A minibinder against a predicted lactoylglutathione lyase

The starting design was a 64-residue minibinder that lay against a predicted lactoylglutathione lyase from Actinomycetes, pairing its strands with the target's.

Target sequence: MTLENMIDHITLQVSDVRASRAFYERLLAPCGTQVVAEDGDTVGLGRGEKADIWIIPAEGRTDRELHVAFGADSRDHVDQVHRTAVEMGVDVLGEPALLPQYEPGYYACYVRDPDGHNIEVVARTI

Starting binder sequence: GYVEISVSDDAVRVRSDNLEVTVPNEDGDVVVTITRDDDDYITVYIYDDDDSDVPLLEIKIRLN

Co-folded model of the target and the binder:
């Protein structure tokens, strides 16, 4: 199903909002992502004035692994995300690499978030 | 831009230009509900089929 629309935002439930905020704010800073909104126990992060992703406290168990891919403007940003992940000491699931089996110029790295989700950062430049 | 939603035996995928989410869906253990919120928005809810009260993910899409 394809819609002629845009994602306004996504809402992700997490086990510890403070831990996840620290993780995403630090990891995605090279891509220009920052905290842009707070509302009670919820935190909005985005690359502009508006949040693209909200993280909120889980209302129940969140034990299913999700895969979330964030776009990056360049391969250098993907490399910086990976360097940041190494400095943070988080589990690196995949070092930056070209993955032409997906599409030409696909360049991505993969890291584990605090809830065990597979977080990808990808540039699609040739 | 466009938002692409695909549901298969392996996964539910929601993709746009800068964001892609994949929820594993082995043998249909994930339920997808799409709700029209108003004239300008729809929300896609993705649930584990054994916990239908709390969504795994909510995706709000602005209609053009």
């Amino acid at each position: 199903m394809t819609l002629e629309n845009m994602i306004d935002h996504i809402t992700l439930q997490v086990s510890d909002v403070r831990a996840s905020r620290a993780f995403y704010e630090r990891l995605l800073a090279p891509c220009g992502t920052q905290v842009v909104a707070e509302d009670g126990d919820t935190v909005g992060l985005g690359r502009g004035e508006k949040a693209d992703i909200w993280i909120i406290p889980a209302e129940g168990r969140t034990d299913r692994e999700l895969h979330v891919a964030f776009g990056a403007d360049s391969r250098d940003h993907v490399d910086q995300v990976h360097r940041t992940a190494v400095e943070m000491g988080v589990d690196v699931l995949g070092e930056p690499a070209l993955l032409p089996q997906y599409e030409p110029g696909y360049y991505a790295c993969y890291v584990r978030d605090p809830d065990g989700h597979n977080i990808e950062v990808v540039a699609r430049t040739i | 831009g466009y938002v692409e939603i695909s549901v298969s035996d392996d996964a539910v995928r929601v993709r746009s230009d800068n964001l892609e989410v994949t929820v594993p869906n082995e043998d249909g253990d994930v339920v997808v509900t799409i709700t029209r919120d108003d004239d300008d928005y729809i929300t896609v809810y993705i649930y584990d089929d054994d916990d239908s009260d709390v969504p795994l993910l909510e995706i709000k899409i602005r209609l053009n």

Binder strand 3 made backbone hydrogen bonds with target His67 and Ala69, and strand 6 did so with target Asp8, His9 and Thr11. Nonpolar side chains on these strands covered target Ile7, Ile10, Leu12, Leu66, Val68 and Phe70, while binder Asp29 and Asp48 formed salt bridges with target Arg64.

All structures and binding outcomes here were computed, not measured. Each step made substitutions in the parent, the best design up to that point. Residues belong to the binder unless marked as the target's.

Step 1 made Glu20Asn and Leu56Val. Glu20 had paired its backbone with target Ala69, and Leu56 had rested on target Arg64. The thing to know about this pair is that it left the predicted interaction about the same, so the parent stayed. Asn20 kept the backbone bond, which probably did not need a glutamate. Val56 only grazed the target, and Asp29 lost its salt bridge at no evident cost.

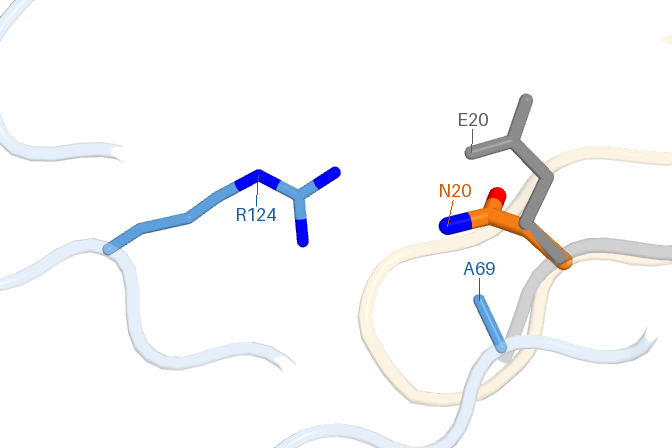
Glu20Asn with target Ala69 and Arg124, showing the old side chain in gray, the new one in orange and target residues in blue. The close-ups each come from a single predicted structure, whose polar contacts are dashed; the discussion ignores those that don't recur across predictions.

Step 2 combined Glu20Tyr, Val21Phe and Tyr41Arg. Glu20 had bonded to the backbone of target Ala69, Val21 had sat on target Val68, and Tyr41, in strand 5, had leaned on target Asp8. The prediction marked this as probably a worse binder, and it was dropped. The variant could not be placed reliably, so its contacts are unknown. Adjacent aromatic rings may have crowded strand 3.

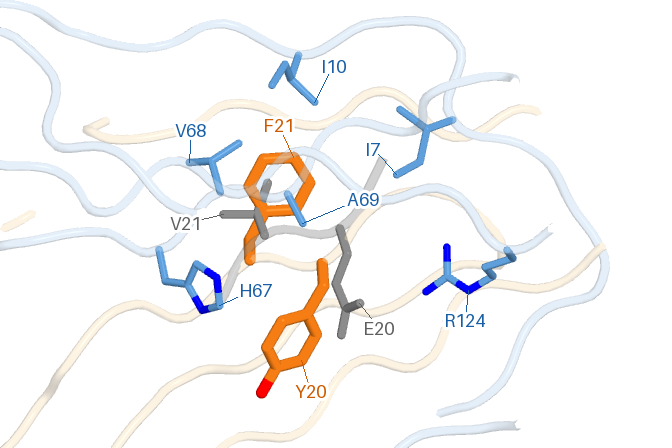
Glu20Tyr and Val21Phe with target Ile7, Ile10, His67, Val68 and Ala69.

Step 3 tried Tyr2Phe and Lys60His. Tyr2, in the opening loop, had touched target Thr2, Leu3 and Glu4. Lys60, in strand 6, had paired with the backbone of target Asp8 and His9 and lain against the latter. The computed binding verdict was neutral, and the parent stayed. Phe2 made only glancing contact, while His60 reproduced the lysine's contacts, suggesting that the pairing did not require a lysine.

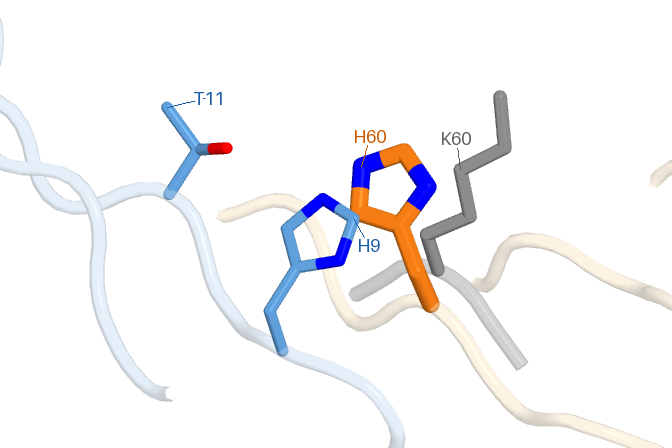
Lys60His with target His9 and Thr11.

Step 4 made Leu19Met and Val30Leu. Leu19, in strand 3, had contacted target Ile10 and Phe70, while Val30, in strand 4, had scarcely reached target Arg64. The pair was a predicted gain for binding and became the parent. Met19 added target Ile7 and Asp52 to the leucine's contacts, Leu30 settled against target Arg64, and Val14 met target Ile7. Longer side chains probably filled the interface better, though neither substitution can be credited alone.

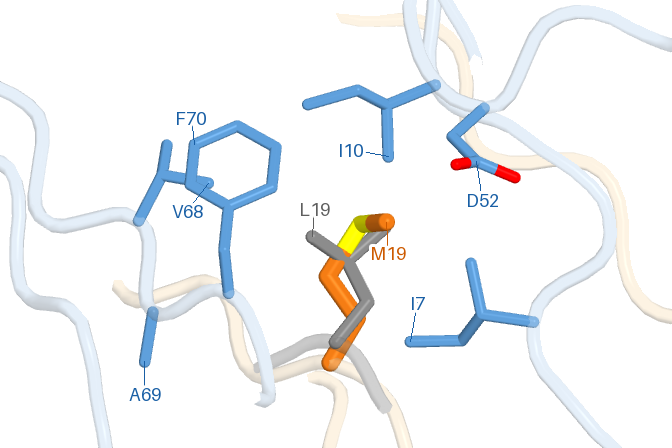
Leu19Met with target Ile7, Ile10, Asp52 and Phe70.

Step 5 combined Met19Val with the loop substitutions Pro55Leu and Leu63Gln. Met19 had touched target Ile7, Ile10, Asp52 and Phe70, the Pro55 backbone had bonded to target Gln13, and Leu63 had brushed target Glu4 and Asn5. With these changes, the modelled complex seemed about as tightly bound, so the parent stayed. Val19 touched target Asp52, Ile53 and Phe70, Leu55 lay on target Gln13, and Gln63 found no lasting partner. New hydrogen bonds from Asn18 to target Arg47 and Asp52 may have offset valine's shorter reach.

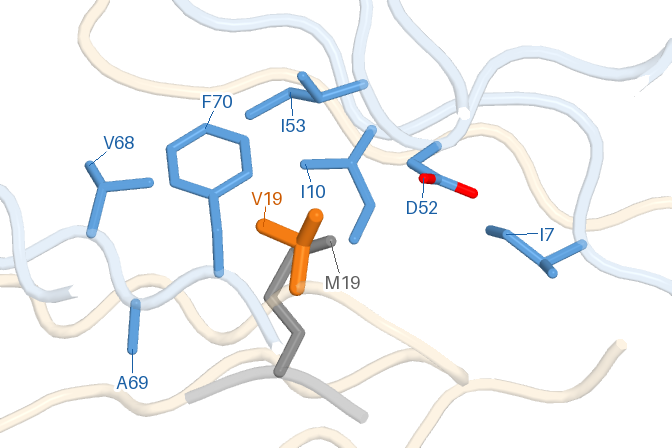
Met19Val with target Ile7, Ile10, Asp52, Ile53 and Phe70.

Step 6 made Leu30Gly, Pro55Asp and Glu58Arg. Leu30 had rested on target Arg64, and the backbones of Pro55 and Glu58 had bonded to target Gln13 and Thr11, respectively. Against the parent, the variant lost heavily on predicted affinity and was dropped. Both backbone bonds survived, but Gly30 hardly reached target Arg64, and Asp48 lost its salt bridge to that arginine and lay near the like-charged target Asp63. Glycine may have loosened strand 4, although the charge changes could also have mattered.

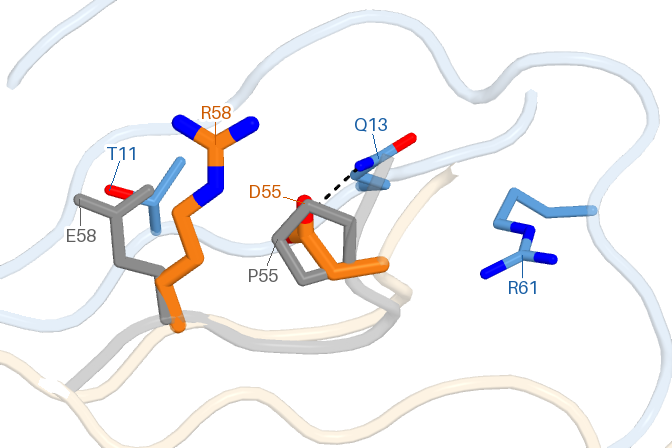
Glu58Arg and Pro55Asp with target Thr11, Gln13 and Arg61.

Step 7 combined Val3Ile, Leu56Phe and Lys60His. Val3, in the opening loop, had touched target Asn5 and Met6. In this parent Leu56 had only skimmed target Thr11, Leu12, Gln13 and Arg64, and Lys60 had paired with target Asp8 and His9. The point to note is that this set strengthened the predicted interaction, and it became the parent. Ile3 and His60 kept the old contacts, whereas Phe56 lay against target Gln13, Arg64 and Leu66 and made a backbone bond with that glutamine. Asp48 also reached target Arg61. The ring's broad surface is a plausible cause, but it was not tested alone.

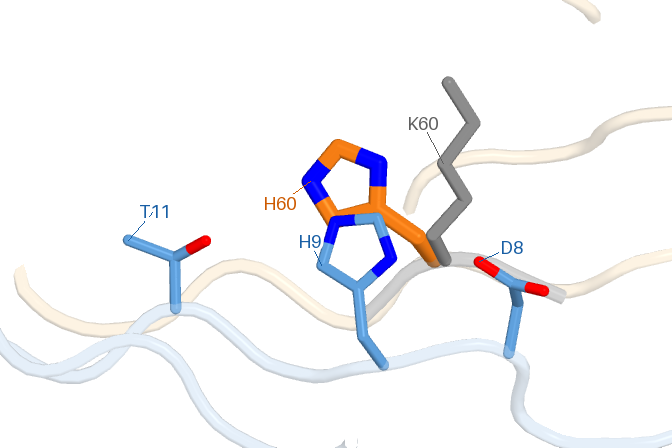
Lys60His with target Asp8, His9 and Thr11.

Step 8 tried Met19Tyr and Tyr41His. Met19 had sat among target Ile7, Ile10, Asp52 and Phe70, and Tyr41 had just grazed target Asp8. By the prediction this was probably a far worse binder, and it was discarded. Tyr19 kept those neighbours and even hydrogen-bonded to target Asp52, while His41 had no stable contact. However, Asn18 lost its hydrogen bond to target Ile7, and Phe56 and Leu57 stopped packing against target Gln13 and Ile10, respectively. The rigid ring may have fitted only by displacing its surroundings.

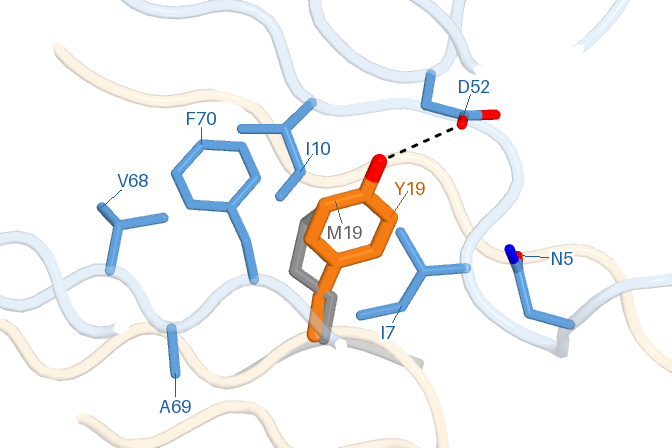
Met19Tyr with target Ile7, Ile10, Asp52 and Phe70.

Step 9 made Phe56Pro and Leu57Ala in strand 6. Phe56 had contacted target Gln13, Arg64 and Leu66, and Leu57 had covered target Ile10 and Leu12. For this pair, the predicted binding verdict was unfavorable, and the parent stayed. Neither new residue held a contact, and Pro24, Asp29 and Leu30 lost their interactions with target Arg64. Proline lacks the amide hydrogen used in strand pairing and alanine buries little surface, so both probably suited this strand poorly.

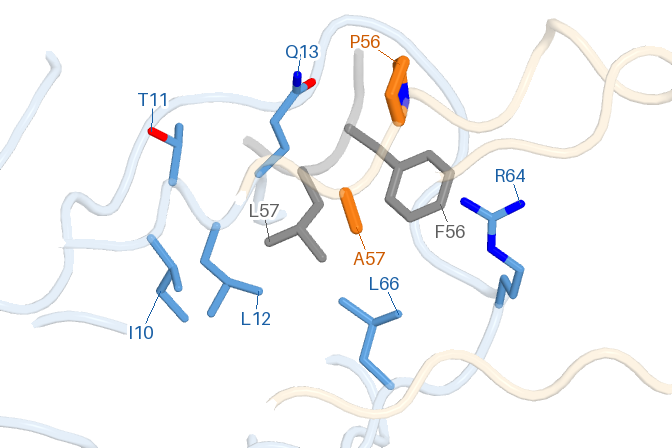
Phe56Pro and Leu57Ala with target Ile10, Leu12, Gln13, Arg64 and Leu66.

Step 10 paired Met19Phe with His60Arg. Met19 had occupied the patch around target Ile7, Ile10 and Phe70, and His60 had paired with target Asp8 and His9. The combination was a large loss for predicted binding and was dropped. Phe19 gained target Val68 and Ala69 but left target Asp52, and Arg60 kept the backbone pairing. Hydrogen bonds from Asn18 to target Ile7 and from Asn64 to target Asn5 disappeared. The resemblance to step 8 suggests that position 19 takes rings poorly, though Arg60 may share the blame.

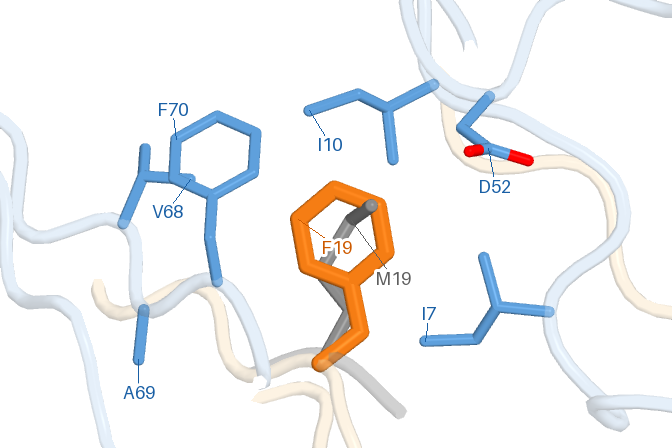
Met19Phe with target Ile7, Ile10, Asp52, Val68, Ala69 and Phe70.

Step 11 made Glu20Asp and Tyr41Arg. Glu20 had paired with target Ala69, and Tyr41 had made only slight contact with target Asp8. With these substitutions, the modelled complex seemed more tightly bound, and the variant became the parent. Asp20 kept the backbone bond, Arg41 formed a salt bridge with target Asp8, and Met19 reached target Val68. The bridge plausibly outweighed the arginine's closeness to target Lys50. Tyr41Arg had also been part of step 2, which points to the aromatic substitutions as the trouble there.

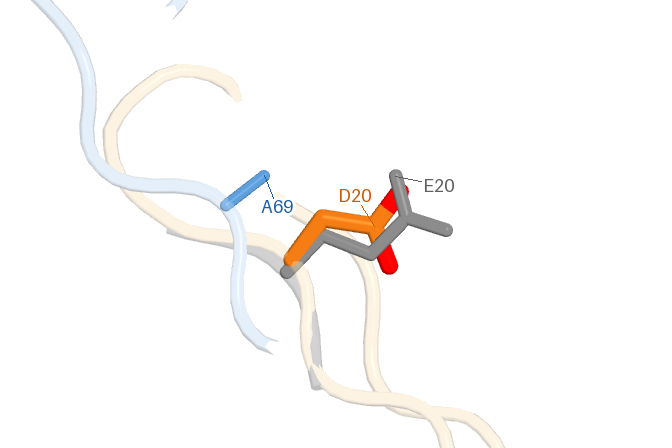
Glu20Asp with target Ala69.

Step 12 tried Tyr2Phe and Ser6Pro. Tyr2 had brushed target Asn5, and Ser6, in strand 1, had made no lasting target contact. Against the parent, the variant lost on predicted affinity and was set aside. Neither new residue engaged the target, so the contacts do not explain the result. Proline may have disturbed the binder's own sheet.

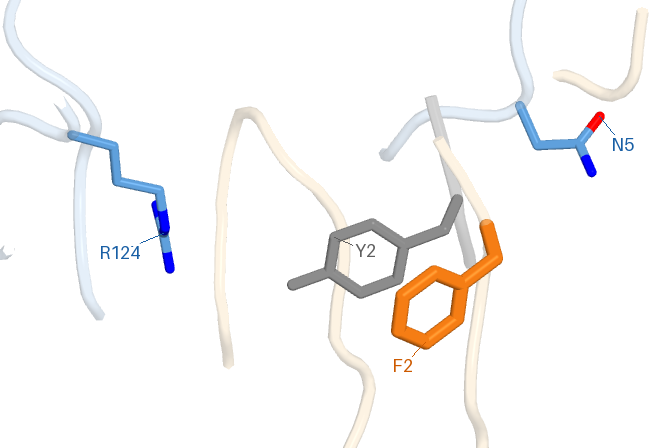
Tyr2Phe with target Asn5 and Arg124.

Step 13 combined Val21Pro, Leu30Val and His60Lys. The old residues had rested on target Val68, Arg64 and His9, respectively. What matters about this set is that it greatly weakened the predicted interaction, so the parent stayed. No dependable bound structure emerged. Val30 and Lys60 had both been accommodated in the starting design, making proline in the middle of strand 3 the likeliest cause.

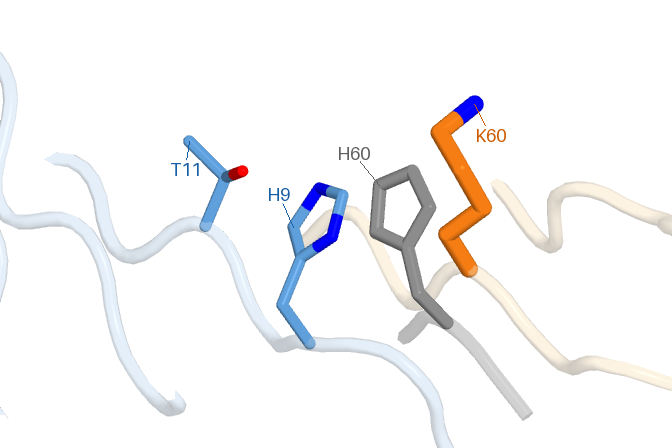
His60Lys with target His9 and Thr11.

Step 14 made Phe56Val, His60Arg and Asn64Asp. Phe56 had lain on target Gln13 and Arg64, His60 had paired with target Asp8 and His9, and the terminal Asn64 had contacted target Leu3, Glu4 and Asn5. The computed result was probably a much worse binder, and it was dropped. Val56 and Asp64 made only faint contact. Arg60 kept its pairing and pressed on target Asp8, while Arg41 lost its salt bridge to that residue. Lost packing and competition between the arginines may both have contributed.

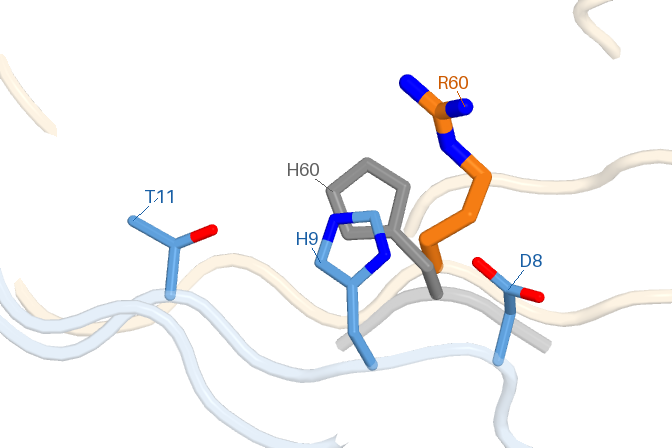
His60Arg with target Asp8, His9 and Thr11.

Step 15 paired Tyr2Phe with Ala11Glu. Tyr2 had grazed target Asn5, and Ala11, in strand 2, had held no regular target contact. The predicted binding verdict was unfavorable, and the parent stayed. Phe2 still grazed target Asn5 and Glu11 found no target partner, so the contacts offer no clear explanation.

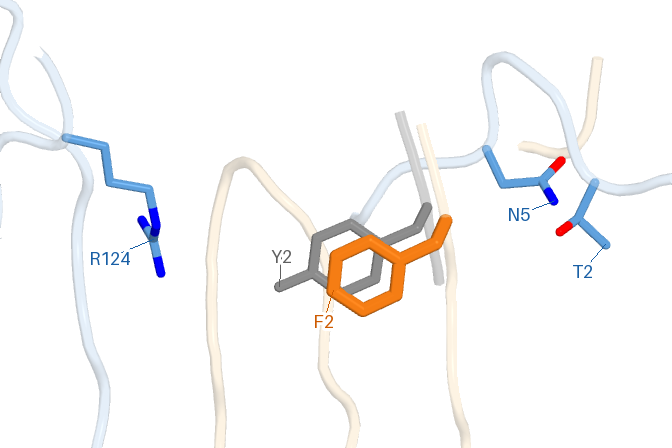
Tyr2Phe with target Thr2, Asn5 and Arg124.

Step 16 made Ser6Pro and Ser8Thr in strand 1, and Asn25Asp in a loop. None of the old residues had consistently touched the target. The set was a predicted loss for binding and was not kept. Only Asp25 reached the target, brushing its Arg64, which explains little. As in step 12, proline may have strained strand 1.

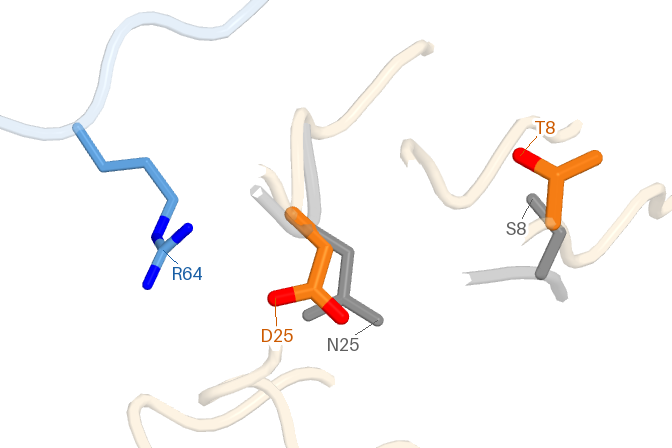
Asn25Asp and Ser8Thr with target Arg64.

The best design overall came from step 11. It carried Val3Ile, Leu19Met, Glu20Asp, Val30Leu, Tyr41Arg, Leu56Phe and Lys60His, and was predicted to bind far better than the start, with a confidently modelled interface.

Final binder sequence: GYIEISVSDDAVRVRSDNMDVTVPNEDGDLVVTITRDDDDRITVYIYDDDDSDVPFLEIHIRLN

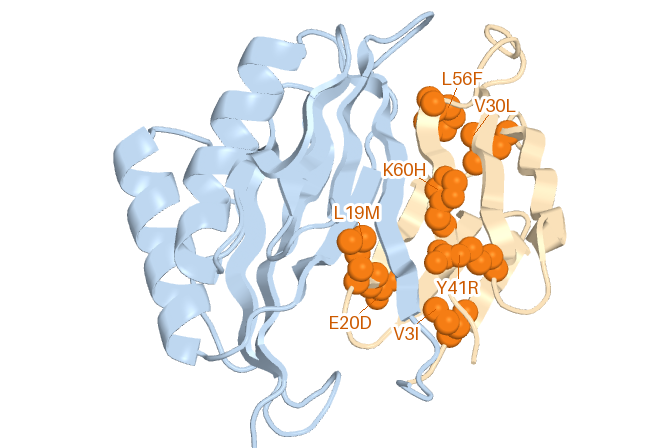
The whole final complex, with the target in pale blue, the binder in pale orange and the side chains that differ from the start as orange spheres.

Against this target, the predictions favored a binder that kept backbone pairing along strands 3 and 6, with Val21, Val23, Leu57 and Ile59 covering the target's nonpolar strand residues. At position 19 they favored a nonaromatic, hydrophobic side chain: methionine was carried forward, and a variant with valine tied with it. They also favored leucine at 30 against target Arg64, phenylalanine at 56 against target Gln13 and Arg64, and arginine at 41 opposite target Asp8. The acidic Asp29 and Asp48 complemented target Arg64. Position 20 accepted glutamate, asparagine or aspartate, and position 60 accepted lysine or histidine.

The predictions disfavored variants with aromatic rings at positions 19 to 21, proline within a strand, glycine at 30, arginine at 60, or small residues in place of Phe56 and Leu57. Every step changed several residues together, so these preferences are inferences from combinations.